A lysine on one helix of the target, a DUF1844 domain-containing protein from Nostocales, offers a binder both a positive charge and a long hydrocarbon stem. The starting design, a helical minibinder of 94 residues, lies across it. All structures and binding outcomes here are computed predictions, and none comes from an experiment.

Target sequence: MVNYVPTFLGSVQKAIACTPNNNPNTEAYTQEVLPAARKIRQLAEELGKNQPSTEQMKEAISLLVKIFEVKQVDMEERRERLEEILNIHQLQNTFPEIMSSLKEPILI

Starting design: SLEELLRRLEEVRERVKEAKSLKDVDRLLEELFQIYEDITEEDPEAVHFKPDRDHREVVDLMNAGKLEEAKEALIKAIEKMIEKVKGRIEARRQ

Folding the sequences together gives this model.
């Protein structure tokens, strides 16, 4: 089996689905996490196999960061998941501001 | 309804057993994520029992190219969710 490489937005969707929700407030999840996840899924459906633009990638990462904040994901895990996405898709030099912000609460 | 969403979980589980490529497993995983979102919208208590860590293992195995191990891990994760949803259906019949 060869040639399996996820799409950028597929990697983002996996980061959303595979990180724990540490926020006991279920209303915060349904009111904030689900709508952000749906925006990412809608964008992925609109793009199909096409690569997202830099602006679309920034929006998706911003939504992912918001989801991490609402789910109260540990900062180390947020860093690991974002670094994984950037490494898989070879974007470390494209988004240096994201790399530098991993030591602070992400507010972009 | 949770009953229809349970049926969709069971269908995805069977399709994972039939999958022959990581690309097929990836499509099924995407469908599974949507089913989990639908379950959570129908029953917000689901946010507390989603098998997030089990899915991390599945993704790691897929990235390593380990098809059969990824399928086995995914089937186990789906089975855990099926049991939790069955429990929620029973609890809500109160």
């Amino acid at each position: 089996m060869v040639n399996y490489v996820p799409t950028f937005l597929g990697s983002v969707q996996k980061a959303i689905a595979c990180t724990p929700n540490n926020n006991p407030n279920t209303e915060a999840y349904t009111q904030e996490v689900l709508p952000a996840a749906r925006k990412i899924r809608q964008l992925a459906e609109e793009l199909g196999k096409n690569q997202p633009s830099t602006e679309q990638m920034k929006e998706a990462i911003s939504l992912l960061v918001k989801i991490f904040e609402v789910k109260q994901v540990d900062m180390e895990e947020r860093r690991e998941r974002l670094e994984e996405i950037l490494n898989i898709h070879q974007l470390q030099n494209t988004f240096p501001e994201i790399m530098s912000s991993l030591k602070e609460p992400i507010l972009i | 309804s949770l009953e229809e969403l349970l049926r969709r979980l069971e269908e995805v589980r069977e399709r994972v057993k039939e999958a022959k490529s990581l690309k097929d497993v990836d499509r099924l995983l995407e469908e599974l994520f949507q089913i989990y979102e639908d379950i959570t919208e129908e029953d917000p208590e689901a946010v507390h029992f989603k098998p997030d860590r089990d899915h991390r293992e599945v993704v790691d195995l897929m990235n390593a190219g380990k098809l059969e191990e990824a399928k086995e891990a995914l089937i186990k994760a789906i089975e855990k969710m099926i049991e939790k949803v069955k429990g929620r259906i029973e609890a809500r019949r109160q």

Each change is made in the binder and judged against the parent, the best design up to that point.

Asp52Ser is likely an improvement. In the binder's fourth helix, Asp52 rests against the target's loop residues Thr19 and Pro20, whereas serine sits against Cys18 and Thr19. Binder His55 gains a hydrogen bond to the backbone of target Ala17, although binder Lys50 loses one to target Tyr29. A small, neutral side chain may settle more easily on this uncharged patch. The change is carried forward.

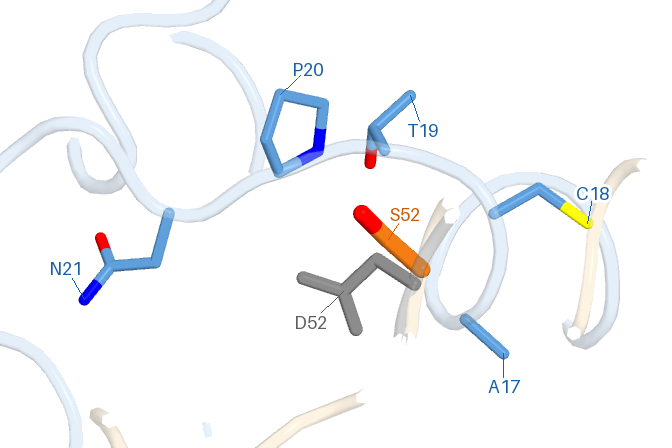
Asp52Ser beside target Cys18, Thr19 and Pro20, with the old side chain in gray, the new one in orange and target residues in blue. These views use one predicted model apiece and draw its polar contacts as dashes; the text follows the consensus of the predictions, so the two can differ.

Introducing Glu37Arg is predicted to lower binding sharply. Glu37, in the binder's second helix, lies against target Leu34 and forms a salt bridge with target Arg41. With arginine there, no reliable bound arrangement emerges. The probable cause is that an attraction becomes a repulsion, so the parent keeps its glutamate.

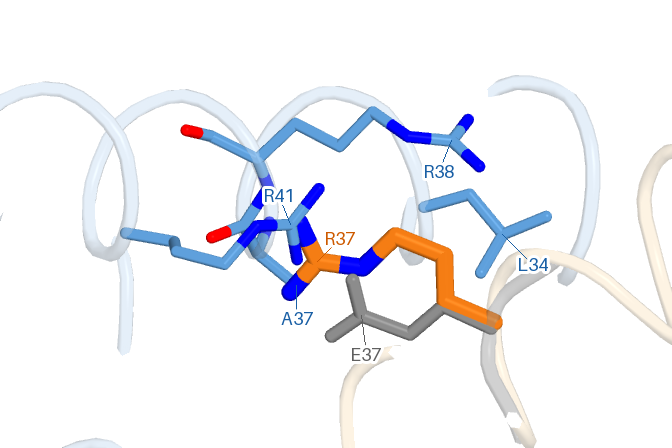
Glu37Arg, overlaid on the parent's pose, near target Leu34, Arg38 and Arg41.

Phe33Ile pushes predicted binding upward. The phenylalanine, also in the second helix, covers target Lys14 and Ala17, while isoleucine contacts only Ala17. Binder Leu29 now reaches Lys14, and binder Lys50 forms a hydrogen bond to the backbone of target Asn21, though a few other contacts lapse. A more compact hydrophobic group plausibly lets the helices fit together better. This design becomes the parent.

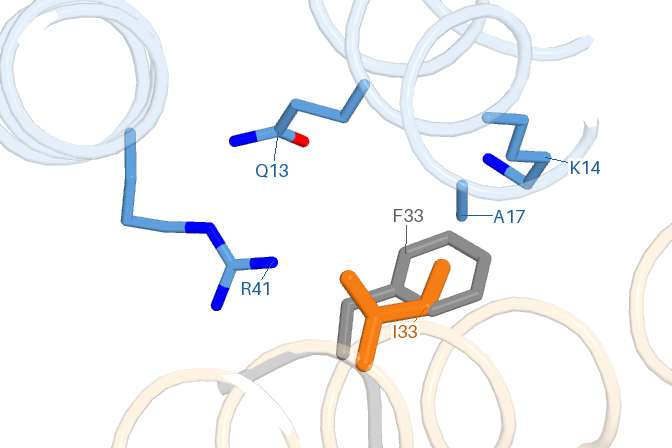
Phe33Ile with target Gln13, Lys14 and Ala17.

In the His55Phe variant, the binder's modelled hold on the target is essentially unchanged. Phenylalanine preserves this fourth-helix position's contact with target Ala17 but cannot make histidine's hydrogen bond to the backbone. That bond appears dispensable, at least when a ring still fills the space. His55 stays.

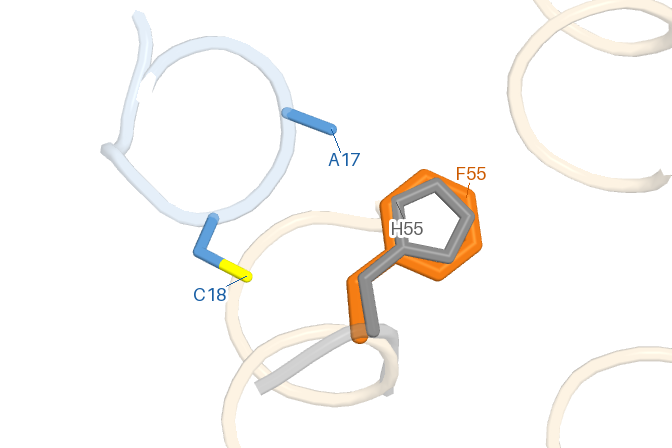
His55Phe next to target Ala17 and Cys18.

What Ile33Pro does to predicted binding is weaken it greatly. Proline still touches target Ala17, but the hydrogen bonds from binder Lys50 and His55 disappear, as does the contact between binder Val59 and target Lys14. Proline lacks the backbone NH that a helix needs, so it probably distorts this stretch of the binder. Isoleucine is retained.

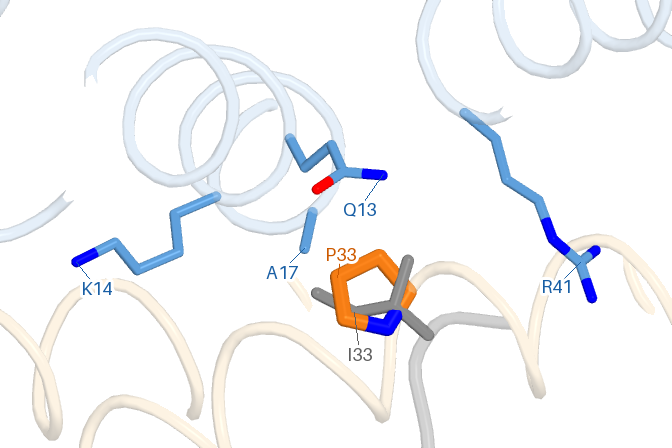
Ile33Pro facing target Lys14 and Ala17.

Tyr36Glu is likely a wash. The second-helix tyrosine only grazes target Tyr29, and glutamate finds no lasting partner. Elsewhere, binder Gln34 and Asp38 gain polar contacts with target Arg41, while binder Arg8 comes near that same positive charge and binder His48 leaves target Thr26. Position 36 seems peripheral, and the change is not adopted.

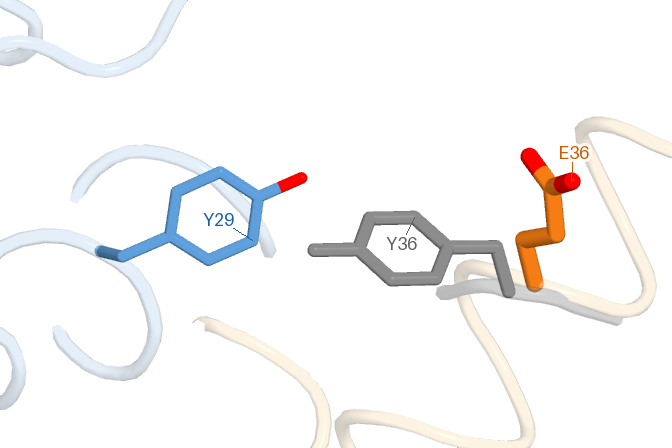
Tyr36Glu near target Tyr29.

Introducing Ile33Glu is expected to lower binding substantially. Glutamate remains against target Ala17, but binder Leu29 comes away from target Lys14, and binder Lys50 and His55 lose their hydrogen bonds. A carboxylate pressed against a methyl group presumably gives up water without gaining a charged partner. The parent stands.

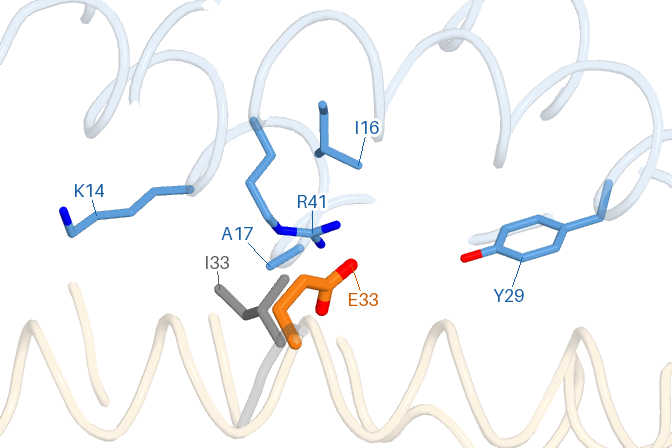
Ile33Glu among target Lys14, Ala17 and Arg41.

Tyr36Phe moves predicted binding in neither direction. Without its hydroxyl, the ring brushes target Tyr29 as lightly as before. Together with the glutamate result, this suggests that neither the hydroxyl nor the ring contributes much. Tyr36 remains.

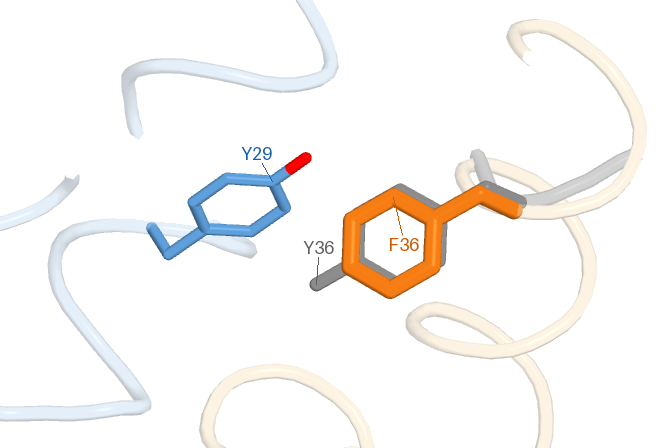
Tyr36Phe alongside target Tyr29.

In the Glu30Asn variant, the binder's computed grip is about the same. Glu30, in the second helix, forms a salt bridge with target Lys14, and asparagine replaces it with a hydrogen bond to the same residue. A negative charge therefore seems unnecessary at this position. The parent is kept.

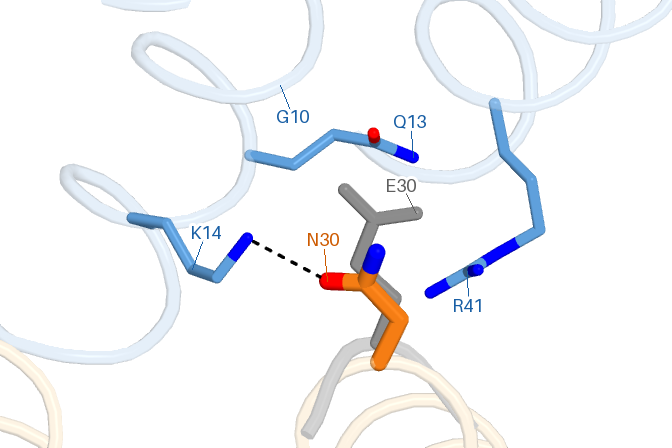
Glu30Asn with target Gly10, Gln13 and Lys14.

What Asp26Ala does to modelled binding is weaken it. Asp26, earlier in the second helix, lies against target Tyr4, forms a hydrogen bond to it and makes a salt bridge with target Lys14. Alanine keeps only the nonpolar contact with Tyr4, and binder Leu22 and Leu29 lose touch with Tyr4 and Lys14, respectively. The carboxylate appears to secure this end of the interface, and it stays.

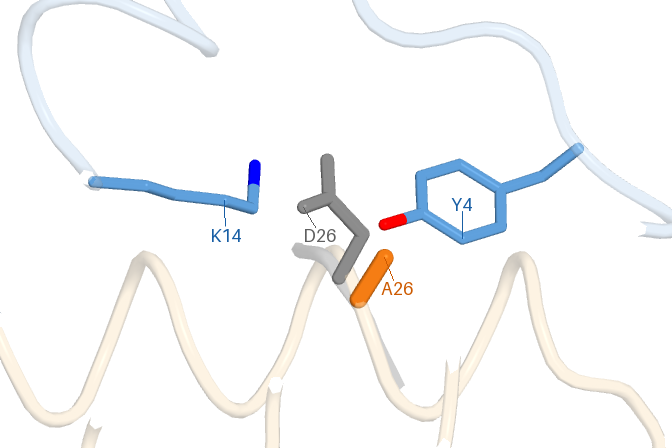
Asp26Ala near target Tyr4 and Lys14.

Asp26Leu is likely a major setback. Leucine reaches both target Tyr4 and Lys14 but can form neither polar bond, and binder Leu29 and Val59 both separate from Lys14. Hydrophobic bulk does not appear to substitute for the charge. It may also crowd the lysine, which would explain a larger loss than with alanine. The change is discarded.

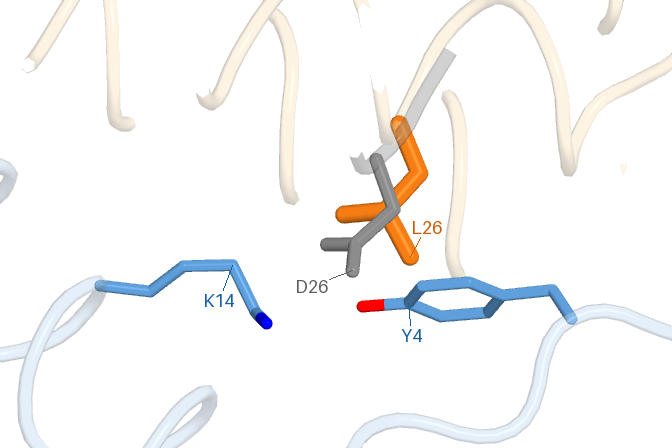
Asp26Leu against target Tyr4 and Lys14.

Introducing Val59Leu is predicted to leave binding intact. Both side chains reach from the fourth helix to target Lys14 and Cys18, and the only added contact is between binder Glu30 and Lys14. The site seems to have room for an extra carbon without rewarding it, so valine remains.

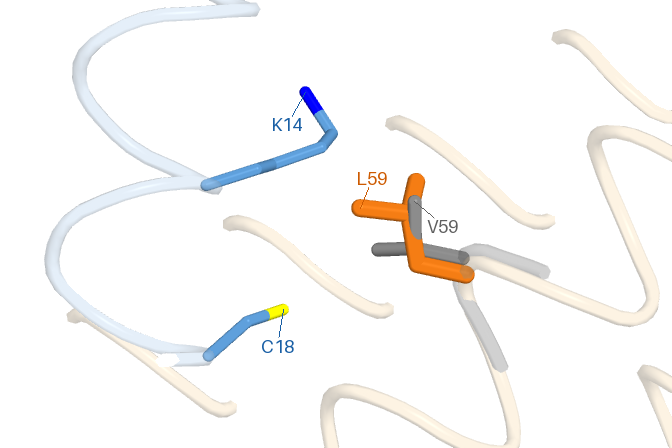
Val59Leu beside target Lys14 and Cys18.

Ile33His drives computed binding downward. Histidine still meets target Ala17, but binder Leu29 loses target Lys14 and binder His55 loses its hydrogen bond. A flat, polar ring probably suits this nonpolar spot less well than isoleucine does. Every residue tried here touches Ala17, so shape and polarity seem to matter more than the contact itself. Ile33 is kept.

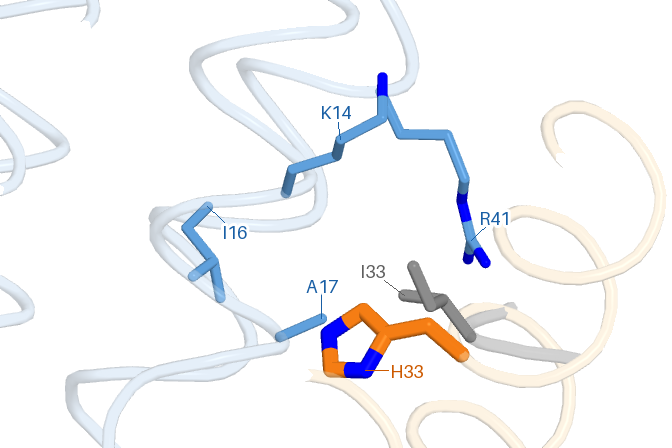
Ile33His with target Lys14, Ile16 and Ala17.

In the Glu30Ile variant, the binder's predicted hold is stronger. Isoleucine gives up the salt bridge to target Lys14 and instead nestles against Gly10, Gln13 and Lys14. Binder Gln34 gains a backbone hydrogen bond to target Arg41, and binder Asp38 a salt bridge, although binder Arg8 also approaches that charge. The same Arg41 contacts appear without benefit in Tyr36Glu, so the gain more plausibly comes from covering the exposed surface at Gly10 and the neighboring side-chain stems. This design is the new parent.

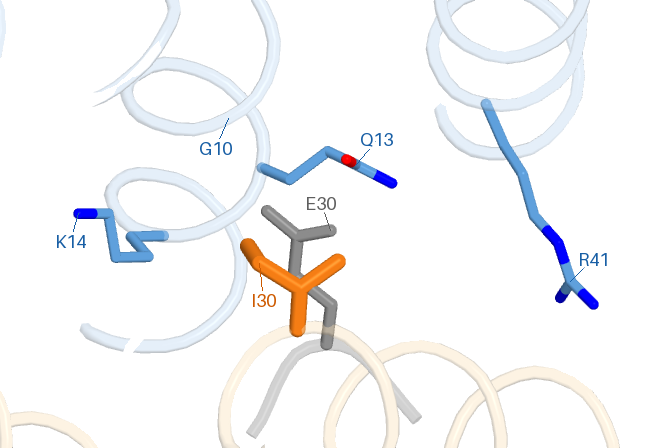
Glu30Ile over target Gly10, Gln13 and Lys14.

What Arg56Ile does to expected binding is leave it much as it is. Arg56, in the fourth helix, contacts target Cys18 and sits near the like charge of target Arg81. Isoleucine keeps the contact and removes that charge, but binder Ser52 loses target Thr19 and binder Val59 loses target Lys14. These effects may cancel, or the repulsion may be minor. Arg56 stays.

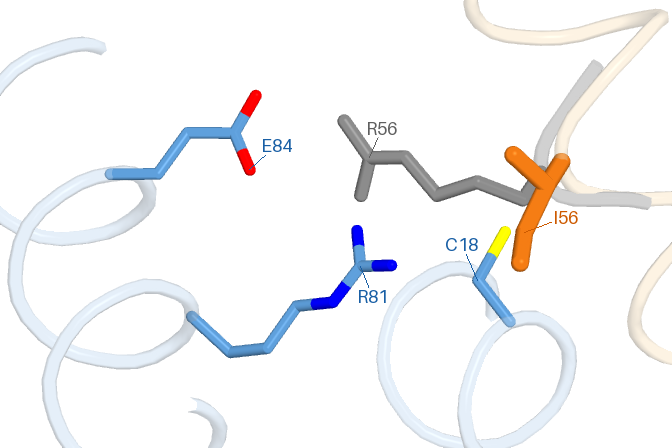
Arg56Ile near target Cys18, Arg81 and Glu84.

Lys23Ser is likely neutral. The lysine, in the second helix, rests on target Tyr4, which the shorter serine scarcely reaches. The contact seems to add little, perhaps because binder Leu22 and Asp26 also cover the tyrosine. The change is not carried forward.

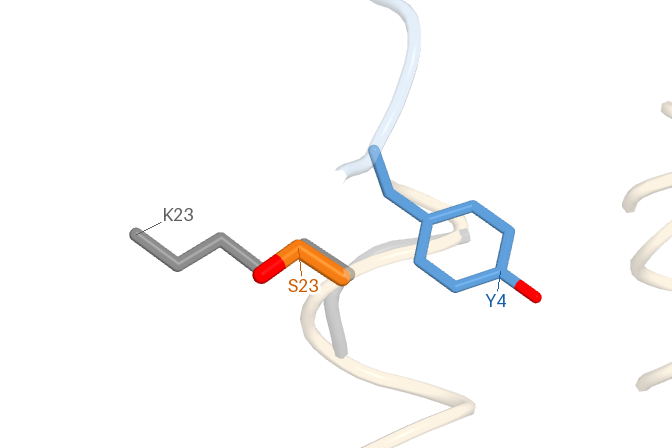
Lys23Ser next to target Tyr4.

The best design overall is Asp52Ser + Phe33Ile + Glu30Ile. It is predicted to bind far better than the starting design, and its interface is modelled with confidence.

Final design: SLEELLRRLEEVRERVKEAKSLKDVDRLLIELIQIYEDITEEDPEAVHFKPSRDHREVVDLMNAGKLEEAKEALIKAIEKMIEKVKGRIEARRQ

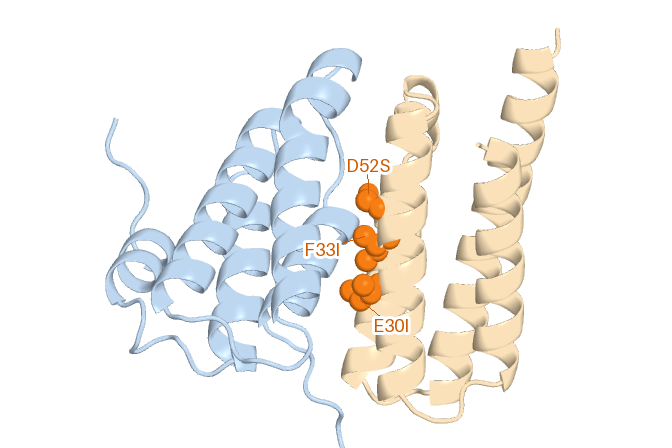
The whole final complex, with the target in pale blue, the binder in pale orange and the side chains changed by Asp52Ser + Phe33Ile + Glu30Ile as orange spheres.

The predictions favor a binder that covers the target helix from Gly10 to Cys18 with compact hydrophobic side chains and places acids on either side. Isoleucines at binder positions 30 and 33 supply that cover, supported by Leu29 and by valine or leucine at 59. Binder Asp26 pairs with target Lys14 beside Tyr4, and binder Glu37 pairs with target Arg41. Binder Asp38 and Glu41 add salt bridges to target Arg41 and Arg38, although neither is varied here. At binder position 52, against target Cys18 and Thr19, small, neutral serine is preferred to aspartate. Binder positions 23, 36, 55 and 56 tolerate the changes tried.

The predictions argue against a positive charge at binder position 37, a nonpolar replacement for Asp26, and proline, a charged group or a ring at position 33. The two acids that meet target Lys14 show why each salt bridge needs its own test: predicted binding falls when Asp26 gives way to a hydrophobic residue, but rises when Glu30 does.